The target was a Lactobacillaceae protein annotated as a twin-arginine translocation pathway signal. Its site combined a helical surface with neighbouring loops rich in serine and aromatic residues, and the binder was a nanobody.

The target sequence: MADEQNALVLYFSWSGNTKRAAQQVQRLSGADIEEIQPVVPYSSDYQAAGKRAEGEKDQAIHPEIRPLTSDLTAYDVIYVGFPTWWYQPPMIIHSLFEQNDFKGKRIIPFVTSASSSVTDSVPVLQQLATAAGAELEQGFTANKPRIIEKYFK

The starting nanobody: EVKLVESGGGLVQPGGSLRLSCAASGGSFRFYLMGWYRQTPGKQRDLVADILYDGTSNYGDSVKGRFTISRDNTKNTVYLQMNSLKPEDTAVYYCARFPWSYDYNPDDEYNYWGQGTQVTVSS

Predicted starting complex, target first:
Amino acid sequence: MADEQNALVLYFSWSGNTKRAAQQVQRLSGADIEEIQPVVPYSSDYQAAGKRAEGEKDQAIHPEIRPLTSDLTAYDVIYVGFPTWWYQPPMIIHSLFEQNDFKGKRIIPFVTSASSSVTDSVPVLQQLATAAGAELEQGFTANKPRIIEKYFK
Amino acid sequence: EVKLVESGGGLVQPGGSLRLSCAASGGSFRFYLMGWYRQTPGKQRDLVADILYDGTSNYGDSVKGRFTISRDNTKNTVYLQMNSLKPEDTAVYYCARFPWSYDYNPDDEYNYWGQGTQVTVSS
């Protein structure tokens, strides 16, 4: 009974639309929620943030995140939310898996993307989940509230 | 205002080739994902191909091996080379621009579309 449905939403959002999606996932799942916070915040300027994101991708730079306040040992299911950056998860998602222990967790990604669902990010997410000893589950697109609702129906 | 202007469409016989061009206005071209979509009457727009600033590309399954997307960041232009054309490729082809981050409102403040160019493959 205890812990069978204990879930946490971890999300990264730059412009706030993934944050709104994460809040909907929280409401529908009953999960706890926490924002992934980089130690050095991304600029709100489109070009400056884009240049940093490009550099992180091209140089495999994993920006440090602040310690999570949530105790991961209390959760079996982790929803991981982020926007697609340059066909893949933002490099900060690598930092999430590297700085925290996800062994034995079920990982459910929810991702905003242009033309495809979560599939652009699957190769990277599978690599991260495998290295962490976690199970990557099929996630869902977070582009629109109705798509999110369909996942939880 | 951002404008995407397609050109290069037309009528071609099966097995033929066409090259589409899309000229983009507005700043920061390299910080956008550019793509080509197509639509037949009564159907949704389908991805044909899209491309990052560095040439990394995705293709729809039905065009893989026959179509090639490319971009020239100095000319703010994206291209679609279409070879071995089939009647099934008949559609309106749209140039599209998407932000590097998909942390956007689905009501399209970040996405832009051209007006489309007709491609007709017919004997």

Numbering runs sequentially along each chain, with no antibody scheme. The nanobody's CDR1 loop lay against the target helix carrying Y46, CDR2 covered target W86 and Y87, and CDR3 reached the target loops around S15, T84 and S113. All structures and effects on binding were computed, with nothing measured in a lab. Each step was compared with the reference, the best design up to that point, and only improvements were carried forward.

For binding to the target, N to L at position 58 was predicted to be inconsequential. Both side chains rested against target Y87, so making this CDR2 contact greasier seemed to add nothing.

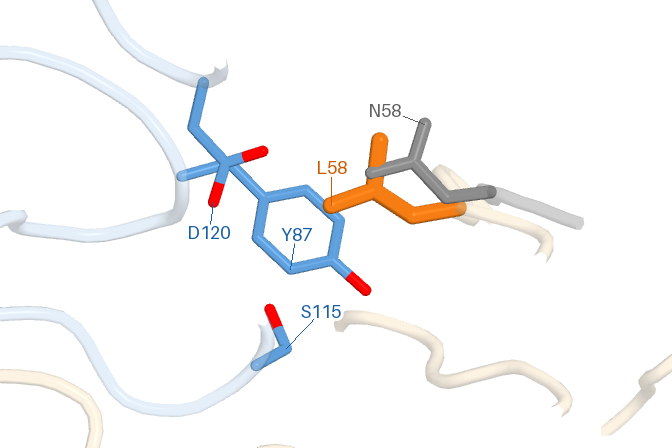
N to L at position 58, with the old side chain gray, the new one orange, and target Y87, S115 and D120 blue. Throughout, dashed lines are the polar contacts of just the one model drawn; a bond that most other predictions lack is treated as absent in the text.

When Y to S at position 102 was applied, contact with the target was expected to strengthen, and this became the reference. The CDR3 tyrosine had lain along target T112, S113 and A114, hydrogen bonding only through its backbone. Serine gave up A114, but its hydroxyl bonded to target T112 and the backbone of T84 and T112. A short side chain probably put the hydroxyl within reach of these polar groups.

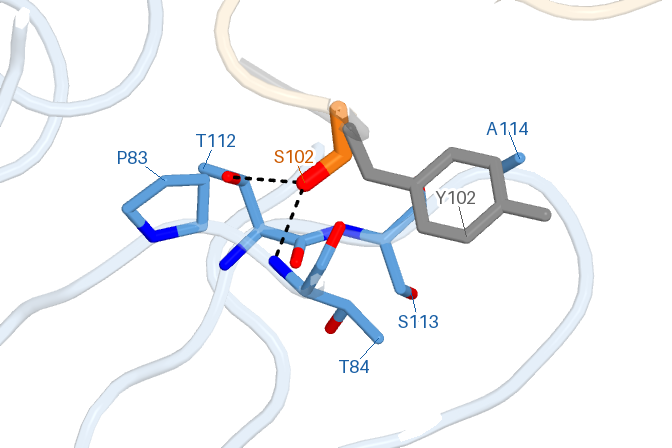
Y to S at position 102, beside target T84, T112, S113 and A114.

With Y to K at position 32 and W to F at position 100 in place, the binder was predicted to fall far below the reference. Binder Y32 had touched target Y46, while W100 in CDR3 nestled among target Y46, A49, G50, A53, W85 and W86. Lost aromatic packing was a plausible cause, but the new complex could not be modelled reliably.

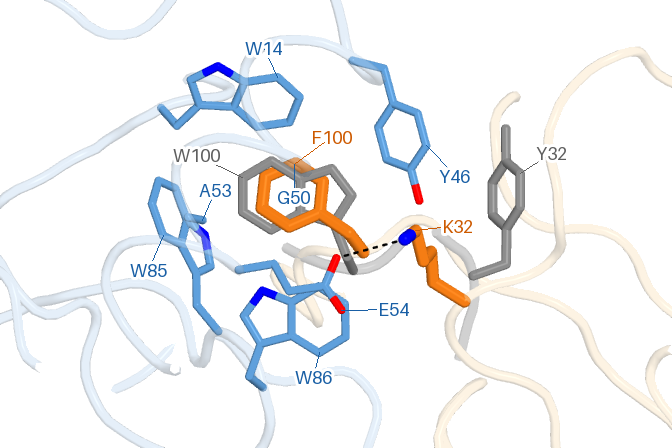
Y to K at position 32 and W to F at position 100, near target Y46, W85 and W86.

For binding, N to K at position 58 with S to N at position 102 was computed to be harmful. The lysine turned a hydrogen bond with target D120 into a salt bridge, while the asparagine traded serine's network for contact with target A114. That loss may have outweighed the new charge pair.

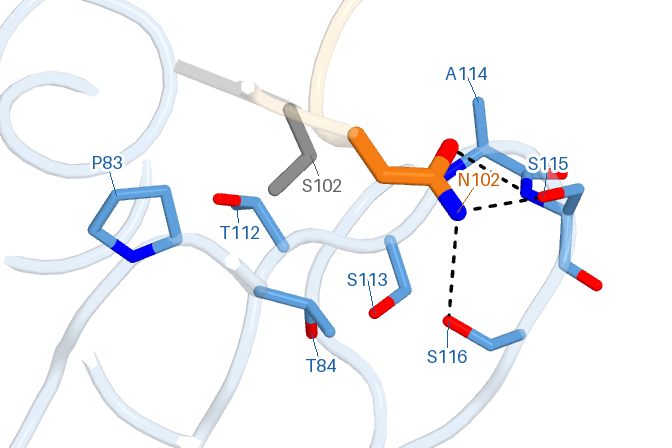
S to N at position 102, beside target T84, T112 and A114.

When F to G at position 31 and N to D at position 105 were applied, binding was expected to weaken. In CDR1, glycine kept the backbone bond to target Y46 but lost the ring's packing against Q47, G50 and K51. Binder position 105, which had only grazed target N17, gained a salt bridge to R20, apparently too little to compensate.

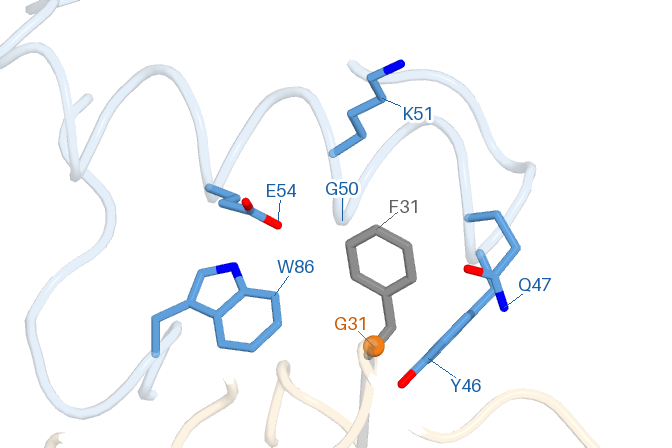
F to G at position 31, facing target Q47, G50 and K51.

With F to S at position 31 in place, the binder roughly matched the reference in predicted binding. Serine also lost the ring's packing, but added a hydrogen bond to target Q47, perhaps an even trade. The reference kept F31.

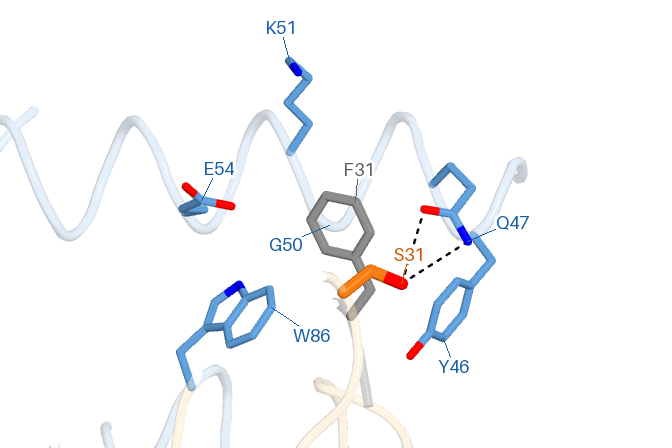
F to S at position 31, facing target Y46, Q47 and K51.

For binding, W to F at position 100 with S to L at position 102 was predicted to be very harmful. The smaller ring kept most of tryptophan's partners but no longer reached target A49. Leucine, lacking a hydroxyl, lost serine's bonds and merely brushed target T112. Either change could have driven the drop.

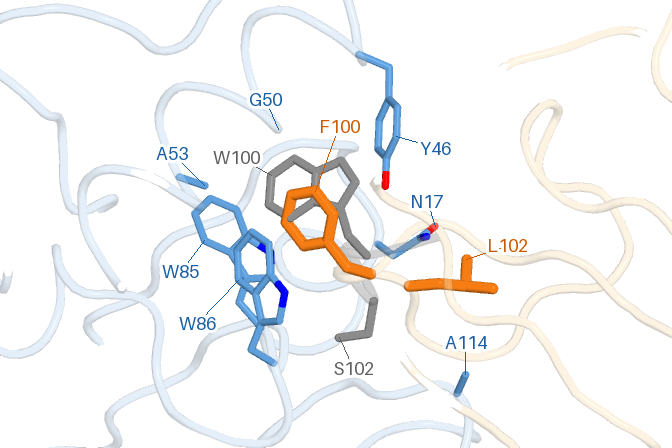
W to F at position 100 and S to L at position 102, near target N17, Y46, W85 and W86.

When D to T at position 50 was applied, binding was expected to stay about level. Threonine preserved this CDR2 residue's packing and hydrogen bonds with target Y87 and dropped its bond to S115, which therefore seemed dispensable.

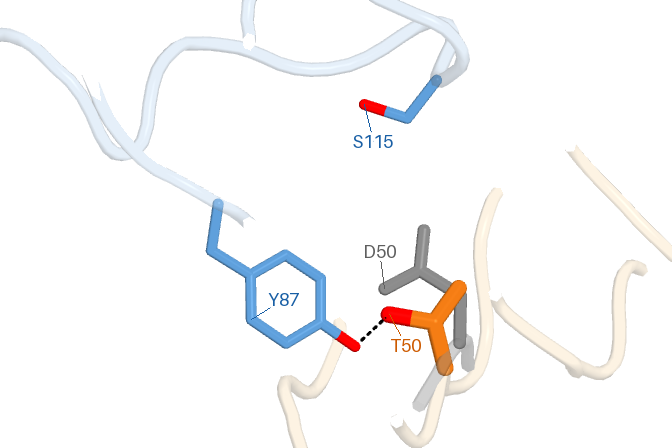
D to T at position 50, beside target Y87 and S115.

With F to W at position 98 and S to R at position 102 in place, the binder was predicted to underperform the reference badly. Either ring at 98 leaned on target A114. Arginine reached target S115 and kept the backbone bond to T84, but lost the bonds to T112, suggesting a poor fit for a long, charged side chain.

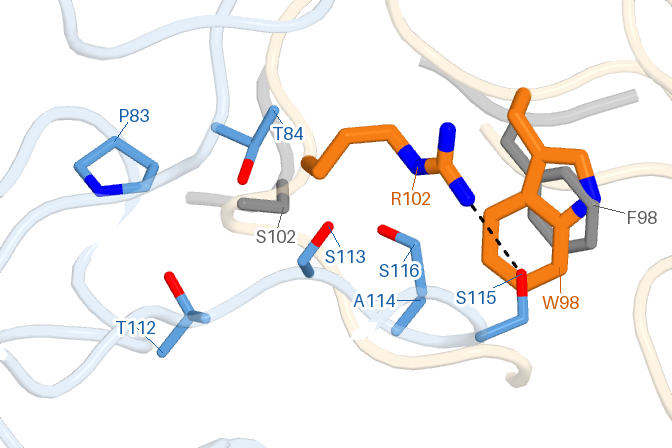
F to W at position 98 and S to R at position 102, near target T84, T112, A114 and S115.

For binding, S to D at position 102 alone was modelled as harmful. Aspartate sat against target T112, S113 and A114 without serine's bonds to T84 and T112. A carboxylate cannot donate hydrogen bonds as a hydroxyl can, which probably mattered.

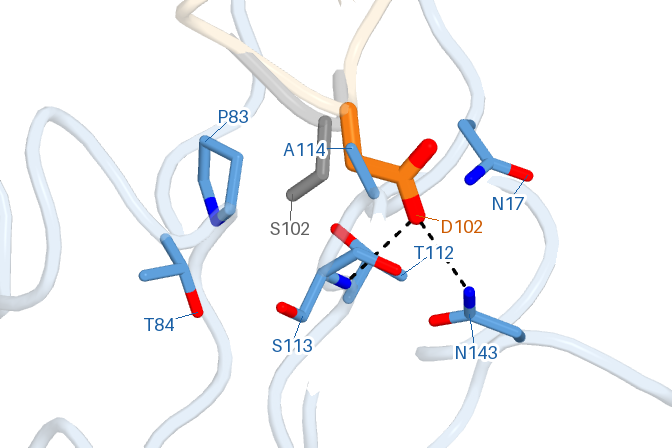
S to D at position 102, among target N17, T84, T112 and A114.

When Y to F at position 32 and L to I at position 33 were applied, binding was expected to strengthen, and both CDR1 changes entered the reference. As before, binder position 32 met target Y46 and position 33 met target Y87. The contacts did not explain the gain or show which change supplied it.

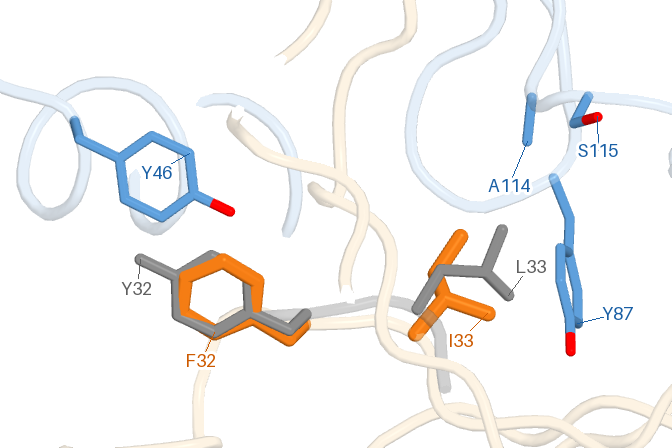
Y to F at position 32 and L to I at position 33, near target Y46 and Y87.

With R to N at position 30 and P to I at position 99 in place, the binder trailed far behind the reference in predicted binding. Arginine's salt bridge to target E54 and proline's packing against Y46 vanished without lasting replacements. Binder F31 and W100 also lost their backbone bonds to target Y46, so the rigid proline may have been helping to shape the loops.

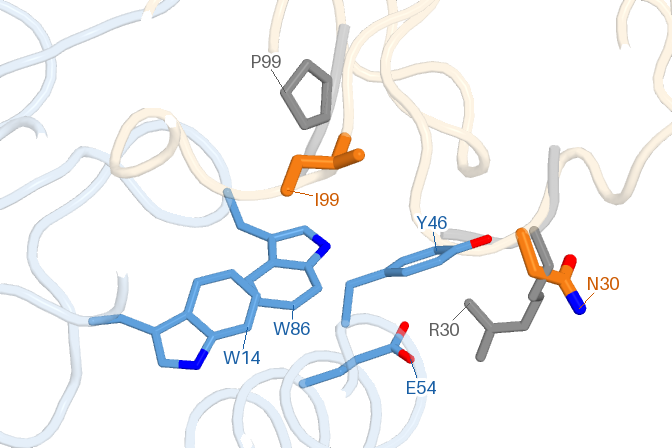
R to N at position 30 and P to I at position 99, near target Y46 and E54.

For binding, S to D at position 102, retried on the updated reference, was again predicted to be harmful. This time the binder's backbone bonded to target T84 and T112, and aspartate reached the backbone of A114. Those links apparently could not replace the ones made by serine's hydroxyl.

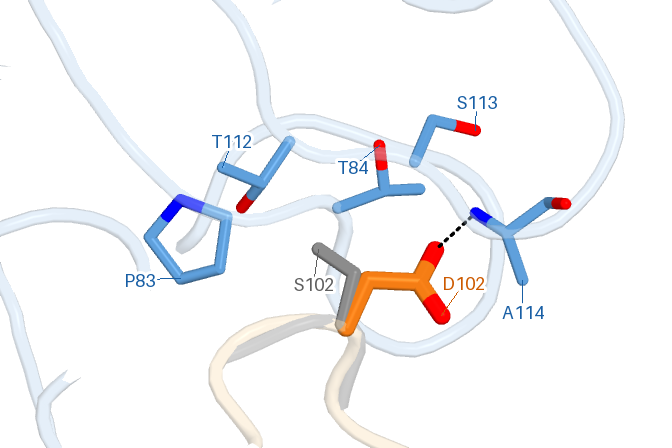
S to D at position 102, beside target T84, T112, S113 and A114.

When F to H at position 32 and S to A at position 57 were applied, binding was expected to remain much the same. Histidine stayed against target Y46 and added a hydrogen bond to it, with no evident benefit. In CDR2, position 57 hardly met target Y87 in either form.

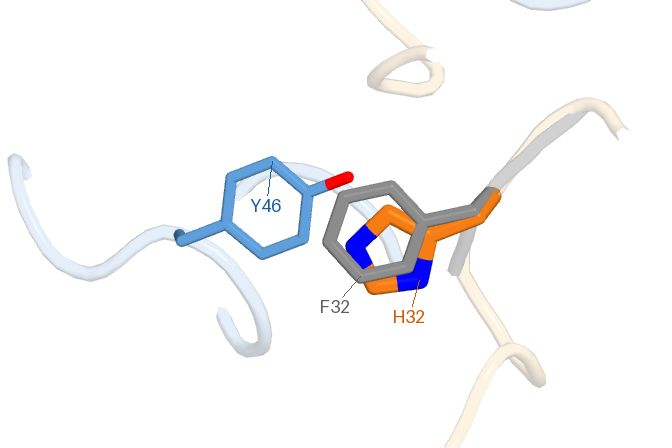
F to H at position 32, beside target Y46.

With F to L at position 31 and L to I at position 52 in place, the binder was predicted to outbind the reference, and replaced it. Both positions kept their target partners: Y46, Q47, G50, K51 and W86 for 31, and W86 and Y87 for 52. Nearby, binder Y53 gained a hydrogen bond to target K57 and packing against D58, while binder D54 formed a salt bridge to target K57. Together, the reshaped hydrophobic side chains may have let CDR2 settle better against the helix.

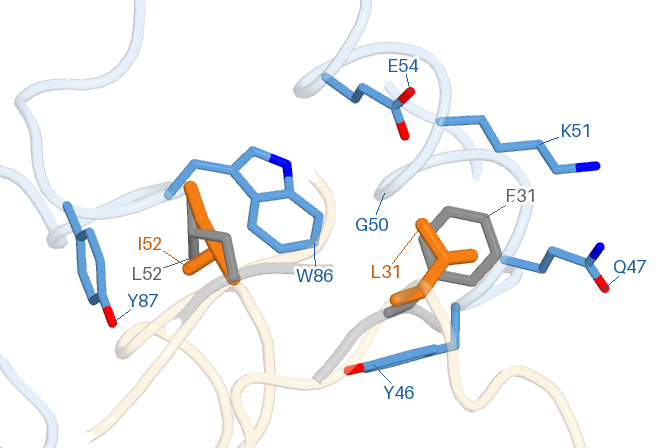
F to L at position 31 and L to I at position 52, near target Q47, K51, W86 and Y87.

For binding, S to K at position 101 with D to E at position 103 was computed to be severely harmful. Lysine exchanged serine's hydrogen bond to target W85 for packing against W14 and Y46. Aspartate had been cradled by the target backbone from W14 to T18, an arrangement that suits a negative charge. The longer glutamate kept much of this but lost T18, and binder S102 lost some bonds too, suggesting a disturbed loop.

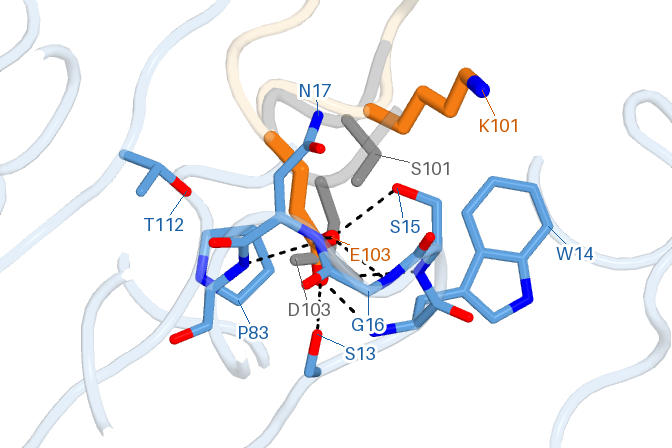
S to K at position 101 and D to E at position 103, beside target S13 through T18.

When F to Y at position 32 and S to Y at position 102 were applied, binding was expected to weaken. Both restored starting residues. Binder position 32 still touched target Y46, while 102 regained target A114 but lost its hydrogen bonds to T112, consistent with the earlier preference for serine.

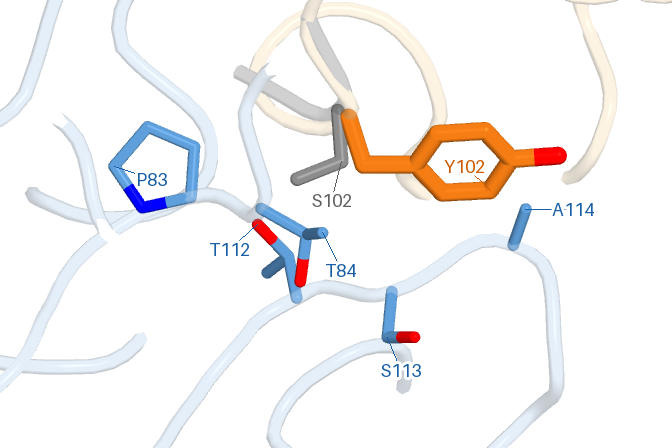
S to Y at position 102, beside target T84, T112 and A114.

With N to F at position 111 in place, the binder was predicted to roughly match the reference, so the change was not kept. This CDR3 asparagine had made no consistent contact, and the ring only skimmed target A114, probably too peripheral to matter.

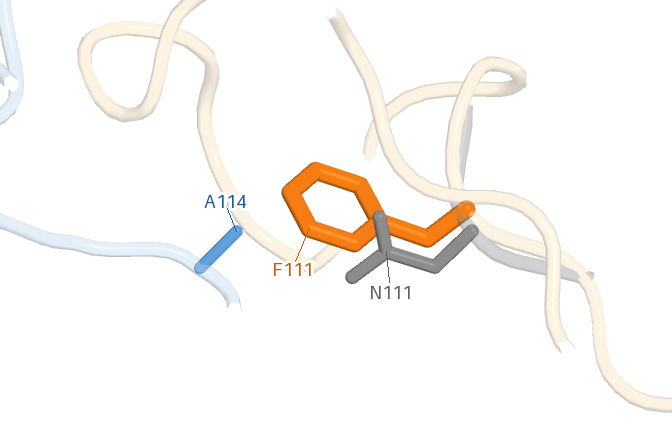
N to F at position 111, near target A114.

The best design carried F to L at position 31, Y to F at 32, L to I at 33, L to I at 52 and Y to S at 102. It was predicted to bind far better than the start, with a confidently modelled interface.

Its sequence: EVKLVESGGGLVQPGGSLRLSCAASGGSFRLFIMGWYRQTPGKQRDLVADIIYDGTSNYGDSVKGRFTISRDNTKNTVYLQMNSLKPEDTAVYYCARFPWSSDYNPDDEYNYWGQGTQVTVSS

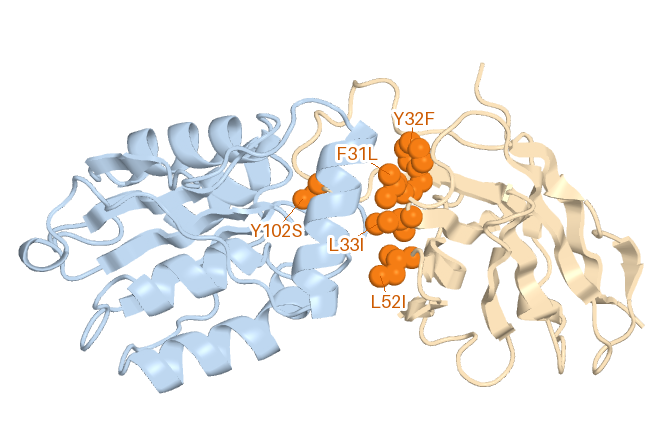
The final complex, with the target pale blue, the binder pale orange and side chains that differ from the start as orange spheres.

The predictions favored a binder anchored by CDR3: tryptophan at 100 among the target's aromatic rings, serine at 101 against target W85, serine at 102 bonding to target T84 and T112, and aspartate at 103 in the backbone cradle. Only 102 among these was changed alone, making its small hydroxyl side chain the firmest lesson.

Around that anchor, they favored hydrophobic residues at binder positions 31, 32, 33 and 52 over target Y46, W86 and Y87, with binder R30 and D54 paired to target E54 and K57. Serine was tolerated at 31, and positions 50, 57, 58 and 111 allowed some variation. They argued against bulky or charged residues at 102 and, from paired changes only, against glycine at 31, lysine at 32, a smaller ring at 100, longer side chains at 101 and 103, or giving up the binder's R30 and P99.